The target is a HicB-like antitoxin domain-containing protein from Rhodospirillales.

Target sequence: MNYTYAVVIETDDLGGFSAFFPDLPGCVGAGDSVEACFQDALDALALHLAGMIEDGDSLPAPTPLSDVEVDPDIQVAAILLASVPVTGRTMRVNITMDATLVAAIDGVTSNRSAWLADAALRALRSNR

Starting nanobody, numbered sequentially like the target: QVQLVESGGGLVQPGGSLRLSCAASGFISGVAVMGWYRQAPGKQRELVARFSSKSFTLYADSVKGRFTISGDNAKNTVYLQMNSLKPEDTAVYYCNAIEFEYGDPFRIKRYWGQGTQVTVSS

Co-folded model of the target and the binder:
């Protein structure tokens, strides 16, 4: 699933850039440019969210970009939306399904498990 | 009140090696990004290397392949191994730490060491 959070990139004007997520304490990035720092922040975000999901923690609601406020002493280089796909650890599950349905699935895919996981993701996204 | 203390500087011949260390004399309780900056005579202080708590490392292009930053998360200590030293590496090397304090308002605390001199004489 894709998750989106605001990230603030600050600079010390000495070639150092740091990224932090107002909604995700402990999720930080670093770089020697805005672009490098943002890429590091994306990697950090993916790891941070995967860890929260694995631990069973609820994910915080994202603060809208327009509502992000920082201490005026922070020298902001950018405020951006960071969006990352998060895949949890795969887990073996045993299920029982109608054999005719299983055959129909096998008729459209060579990887039953991947097809089912994708179908479940689409069903969750249809917003209930 | 956190103070950063650098050590390991000195005089070395070109091609030589030095290992810098930086230890916090107080307690950094928050999330930190630590690193090394340097200032050569007549120049502005510049980034050399950075280390984040999740094992991301960054190096200035001028030191890539020669310098290695490492750290011990439990001890708030960062090291800079400097190999294949060149005269242009001559500078005062400063340890830096950035602590992120989550609250209202969100704050950043910056810590600098007093510096350690590295001299590479040709």
């Amino acid at each position: 699933m894709n998750y989106t959070y605001a990230v603030v990139i600050e600079t010390d004007d000495l070639g150092g850039f740091s990224a932090f997520f107002p909604d995700l304490p402990g999720c930080v990035g670093a770089g020697d440019s805005v672009e490098a720092c943002f890429q590091d922040a994306l990697d950090a975000l993916a790891l941070h969210l995967a860890g929260m999901i694995e631990d069973g923690d609820s994910l915080p609601a994202p603060t809208p970009l327009s509502d992000v406020e920082v201490d005026p002493d922070i020298q902001v280089a950018a405020i951006l939306l960071a969006s990352v796909p998060v895949t949890g650890r795969t887990m073996r599950v045993n299920i029982t399904m109608d054999a005719t349905l299983v055959a129909a699935i096998d008729g459209v895919t060579s990887n039953r498990s991947a097809w089912l996981a994708d179908a479940a993701l689409r069903a969750l996204r249809s917003n209930r | 009140q956190v103070q950063l203390v650098e050590s390991g500087g000195g005089l070395v011949q070109p091609g030589g090696s030095l290992r810098l260390s930086c230890a916090a004399s107080g307690f950094i309780s928050g999330v930190a990004v630590m690193g090394w900056y340097r200032q050569a005579p007549g120049k502005q202080r510049e980034l050399v290397a950075r280390f984040s708590s999740k094992s991301f490392t960054l190096y200035a292009d001028s030191v890539k392949g020669r310098f290695t930053i490492s750290g011990d998360n439990a001890k708030n200590t960062v090291y800079l191994q400097m190999n294949s030293l060149k005269p242009e590496d001559t500078a005062v090397y400063y340890c830096n730490a950035i602590e992120f304090e989550y609250g209202d308002p969100f704050r950043i605390k910056r810590y600098w060491g007093q510096g350690t001199q590295v001299t590479v004489s040709s």

Every structure and binding change here is computed, not measured, by a model that predicts interfaces and rates them.

## Mutant 1: positions 33, 50, 56 and 107

The nanobody takes tryptophan in place of Val33, threonine in place of Arg50, histidine in place of Phe56 and lysine in place of Arg107. The calculation disfavors this mutant. It cannot be placed reliably, so the cause is unclear, though losing Arg50's hydrogen bond to target Ser18 may contribute.

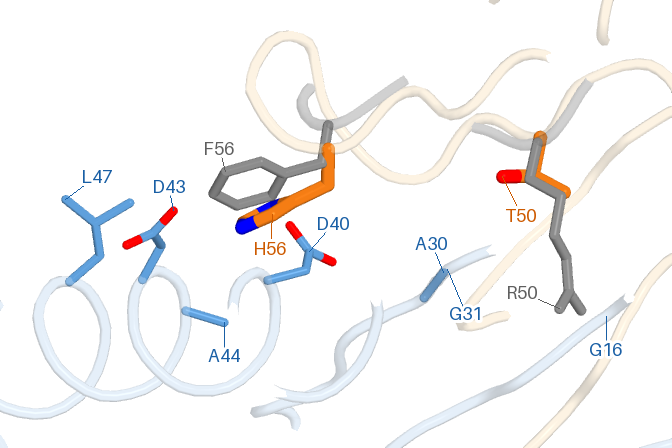
Binder His56 and Thr50 overlaid on the earlier pose near target Gly16, Ala30 and Asp40, with old side chains gray, new ones orange and target residues blue. Each close-up shows one of several predicted models, with close polar atoms joined by dashes; the text follows the consensus of the predictions, so the two can differ.

## Mutant 2: positions 102 and 105

With tryptophan in place of Tyr102 and arginine in place of Pro105, both in CDR3, the nanobody outperforms the start in silico and becomes the best design so far. The tyrosine rested on target Pro25. The larger indole also covers target Leu24, Gly26 and Val28 and hydrogen-bonds to the Phe21 backbone. Position 105 stays peripheral, so tryptophan is the likelier contributor.

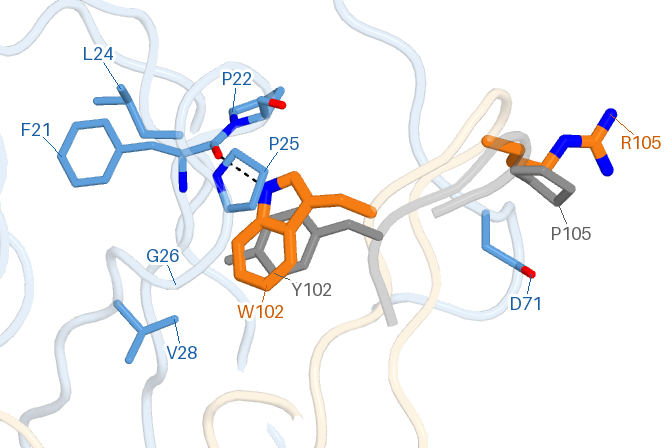
Binder Trp102 and Arg105 with target Phe21, Pro25, Val28 and Asp71.

## Mutant 3: positions 31, 33 and 102

Alanine in place of Val31, isoleucine in place of Val33 and glycine in place of Trp102 make binding less likely, by the model. No dependable pose emerges. Removing the indole is a plausible cause, but binder Val31 also lay against target Val28.

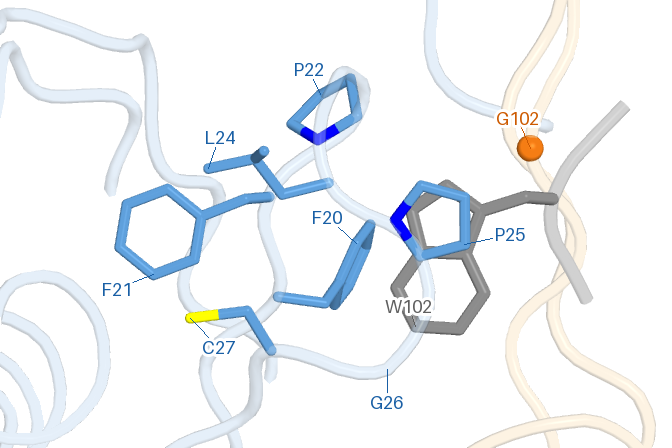
Glycine in place of binder Trp102, beside target Phe21, Leu24 and Pro25.

## Mutant 4: position 56

Serine in place of Phe56, in CDR2, is favored by the calculation and is kept. The ring lay against target Ala30, Gly31 and Asp40, whereas the serine hydrogen-bonds to Asp40. A hydroxyl probably suits that carboxylate better than a nonpolar ring does.

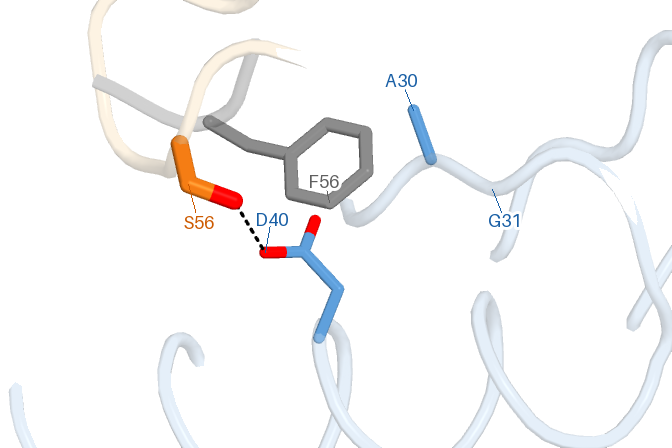
Serine in place of binder Phe56, with target Ala30, Gly31 and Asp40.

## Mutant 5: positions 58 and 108

Given asparagine in place of Leu58 and methionine in place of Ile108, the nanobody outperforms in silico, and both carry forward. Asn58 still meets target Gly31 but leaves Asp32, while Met108 keeps target Glu10 and Ile74 but leaves Phe20. Binder Arg110 gains a salt bridge to target Asp12, though the contacts do not clearly explain the improvement.

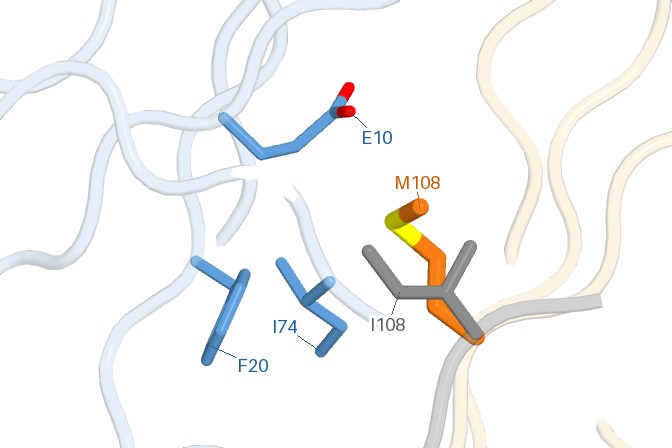
Methionine in place of binder Ile108, with target Glu10, Phe20 and Ile74.

## Mutant 6: position 110

Lysine in place of Arg110 leaves predicted binding about level, so arginine stays. Arginine forms salt bridges with target Glu10 and Asp12, and lysine only with Glu10. A new bridge from binder Arg105 to target Asp71 may compensate.

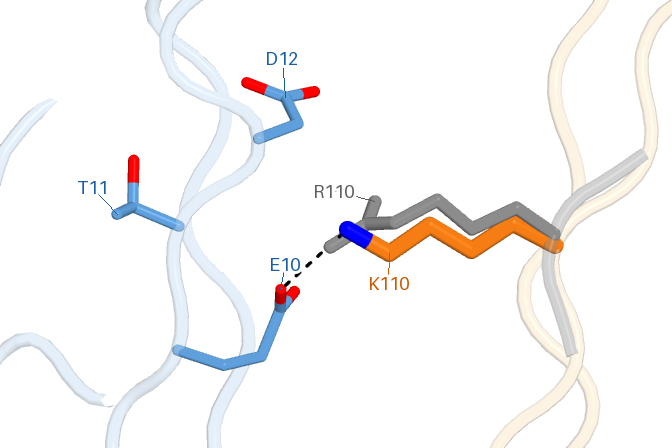
Lysine in place of binder Arg110, with target Glu10 and Asp12.

## Mutant 7: positions 52, 53 and 110

This mutant has tyrosine in place of Ser52, threonine in place of Ser53 and lysine in place of Arg110, and it underperforms in silico. Both serines only grazed the target. Tyr52 now leans on target Val28, and Thr53 finds no stable partner. Since the lysine alone was neutral, suspicion falls on the CDR2 pair.

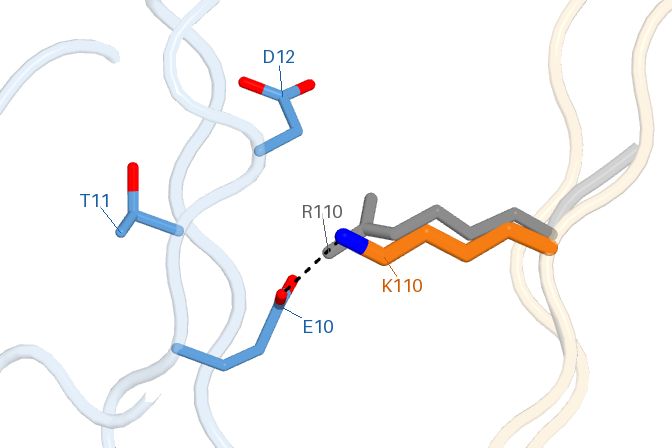
Lysine in place of binder Arg110, beside target Glu10, Thr11 and Asp12.

## Mutant 8: positions 33 and 106

Serine in place of Val33 together with tyrosine in place of Phe106 is strongly disfavored by the calculation. The pose becomes uncertain. The valine sat against target Val28 and Ala30, and the phenylalanine against target Phe20 and Ile74, so either new hydroxyl could disturb a nonpolar contact.

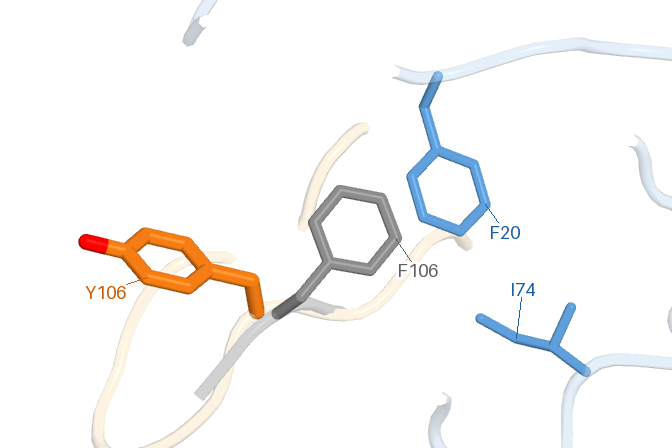
Tyrosine in place of binder Phe106, overlaid on the earlier pose near target Phe20 and Ile74.

## Mutant 9: positions 52, 53 and 56

CDR2 receives glycine in place of Ser52, threonine in place of Ser53 and aspartate in place of Ser56. By the model, it is less likely to bind. The pose shifts, Gly52 and Thr53 only brush the target, and position 56 loses its hydrogen bond to target Asp40. Repulsion between the aspartates is a reasonable guess.

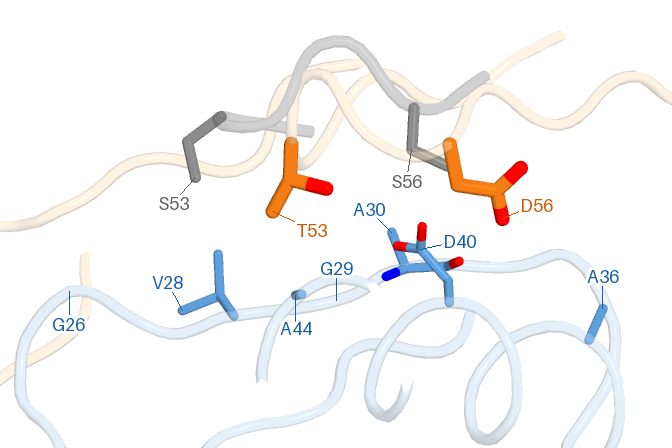
Binder Asp56 and Thr53 with target Val28, Asp40 and Ala44.

## Mutant 10: positions 102, 108 and 110

With arginine in place of Trp102, leucine in place of Met108 and lysine in place of Arg110, the nanobody underperforms badly in silico. Arg102 holds none of the indole's contacts, and the binder shifts. Leu108 reaches target Val8, Phe20 and Val70, while Lys110 leaves the acidic residues for target Ile74. Losing the tryptophan may be what unseats the loop.

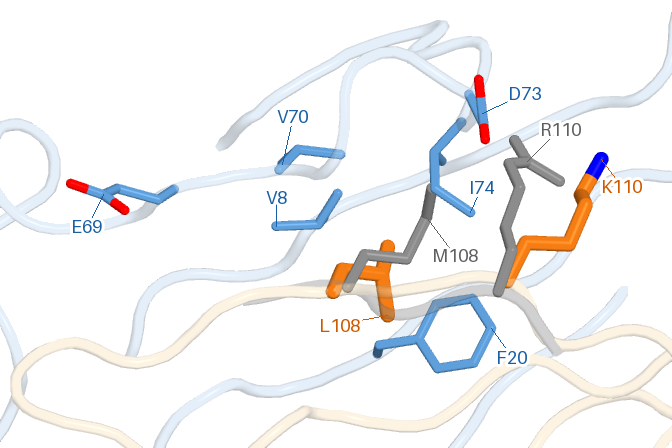
Binder Leu108 and Lys110 near target Val8, Phe20 and Ile74, with the old binder overlaid on the new pose.

## Mutant 11: positions 33, 54, 98 and 108

The mutations are isoleucine in place of Val33, asparagine in place of Lys54, asparagine in place of Ile98 and leucine in place of Met108. The calculation favors the set, which becomes the best design so far. Ile33 and Leu108 keep their predecessors' contacts, and Asn54 stays marginal. Where Ile98 hardly reached the target, Asn98 hydrogen-bonds to target Ser18. That may help, though no mutation is isolated.

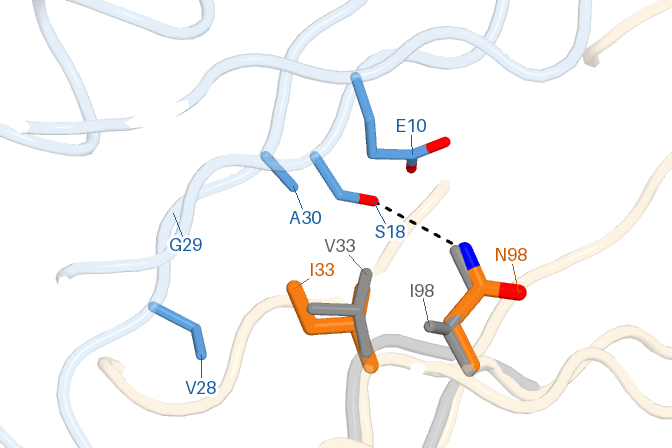
Binder Ile33 and Asn98 with target Ser18, Val28 and Ala30.

## Mutant 12: position 102

Glycine in place of Trp102, on its own, makes the nanobody far less likely to bind, by the model. The hydrogen bond to the target's Phe21 backbone disappears, as does the cover over Leu24, Pro25, Gly26 and Val28. New CDR3 contacts with target Asp71 and Pro72 do not make up for it, which marks the indole as a likely anchor.

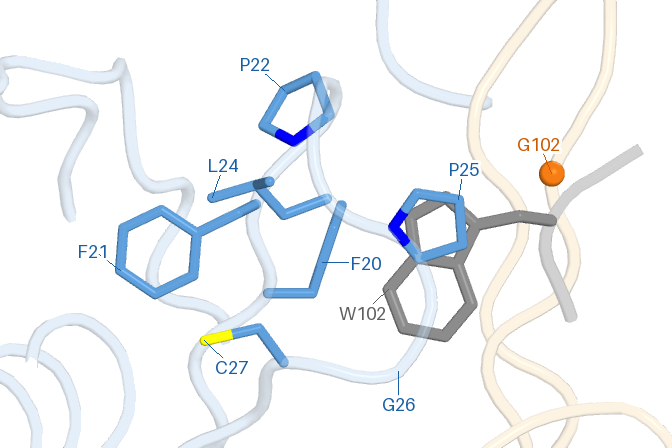
Glycine in place of binder Trp102, with target Phe21, Pro25 and Gly26.

## Mutant 13: position 50

The single mutation is tyrosine in place of Arg50, and the calculation strongly disfavors it. Arginine hydrogen-bonded to target Ser18 and the Phe17 backbone, whereas the ring merely lies against target Gly16, Ala30 and Gly31. This site seems to need a long, flexible hydrogen-bond donor.

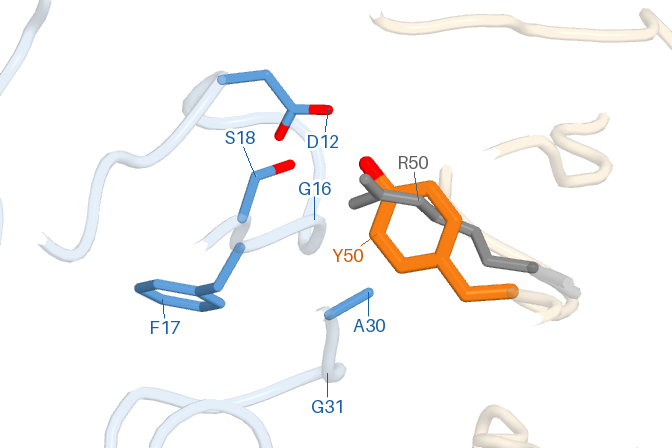
Tyrosine in place of binder Arg50, with target Gly16, Phe17 and Ser18.

## Mutant 14: position 106

Glutamate in place of Phe106 underperforms by a wide margin in silico. The model finds no trustworthy pose. The ring had nestled against target Phe20 and Ile74, and a carboxylate is probably a poor match for that hydrophobic patch.

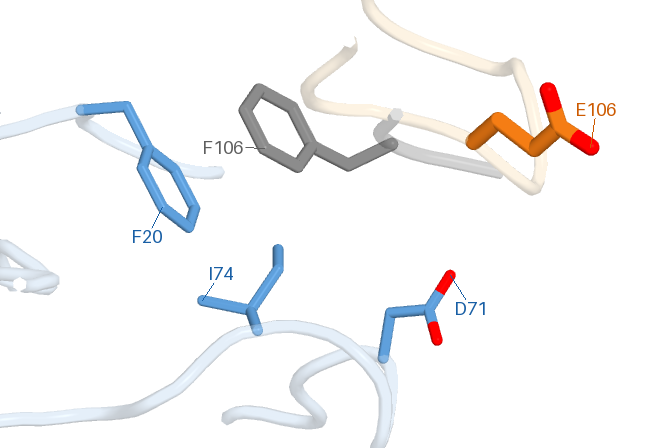
Glutamate in place of binder Phe106, overlaid on the earlier pose near target Phe20, Asp71 and Ile74.

## Mutant 15: positions 31, 100 and 108

Phenylalanine in place of Val31, tyrosine in place of Phe100 and methionine in place of Leu108 leave binding much less likely, by the model. Phe31 touches target Gly26, as the valine did. Tyr100 gains a hydrogen bond to target Ser18 but loses Phe20, and Met108 loses target Ile74. Thinner hydrophobic contact may be responsible.

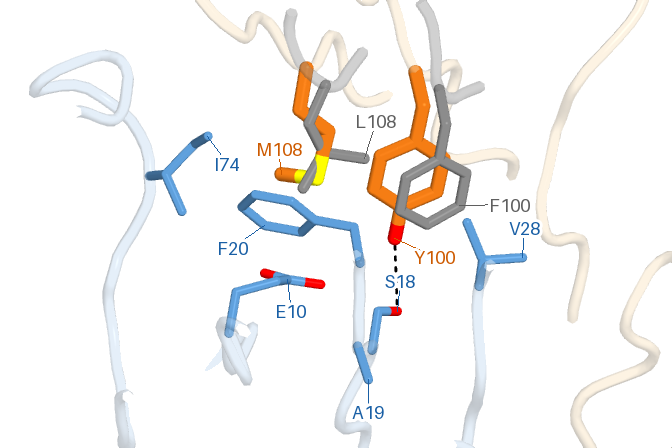
Binder Tyr100 and Met108 with target Ser18, Phe20 and Ile74.

## Mutant 16: positions 52, 55 and 100

With valine in place of Ser52, glycine in place of Ser55 and tyrosine in place of Phe100, the nanobody is favored by the calculation, and all are kept. Positions 52 and 55 still make little or no contact. Tyr100 hydrogen-bonds to target Ser18, which binder Arg50 releases, and this time retains target Phe20 as well as Val28. Tyrosine's effect thus seems to depend on its surroundings, and it cannot take sole credit.

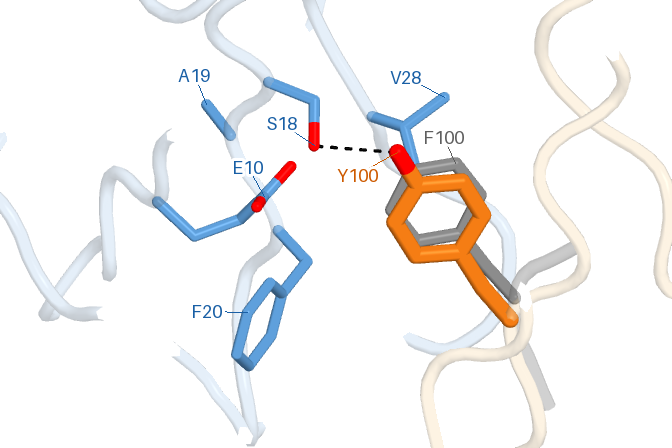
Tyrosine in place of binder Phe100, with target Ser18, Phe20 and Val28.

## What the predictions favor

Mutant 16 is the best design overall, with a confidently modelled interface, and it far outperforms the start in silico.

Final sequence: QVQLVESGGGLVQPGGSLRLSCAASGFISGVAIMGWYRQAPGKQRELVARFVSNGSTNYADSVKGRFTISGDNAKNTVYLQMNSLKPEDTAVYYCNANEYEWGDRFRLKRYWGQGTQVTVSS

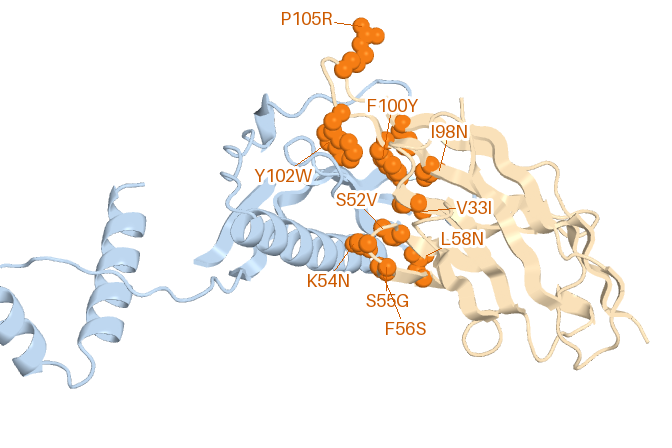
The final complex, with the target pale blue, the binder pale orange and side chains that differ from the start as orange spheres.

The predictions favor large hydrophobic side chains in the binder's CDR3. Trp102 covers the target's Pro22 to Val28 stretch and hydrogen-bonds to the Phe21 backbone, while Phe106 rests on target Phe20 and Ile74. Binder position 100 suits an aromatic ring over target Phe20 and Val28, and positions 33 and 108 suit aliphatic side chains against target Val28 and Ile74, respectively.

At the polar sites, the model favors binder Arg50 for the target's Phe17 backbone and a small hydroxyl at 56 for target Asp40. Either arginine or lysine at 110 can pair with target Glu10. The binder's framework residues Tyr37, Gln44, Arg45, Leu47 and Trp112, never mutated here, hold the target's Asp12 to Gly15 loop.

The clearest things to avoid, by the model, are stripping the side chain from binder position 102, putting tyrosine at 50 and placing a negative charge at 106. An acidic residue facing target Asp40 also looks unfavorable, though that evidence comes from a combined mutant.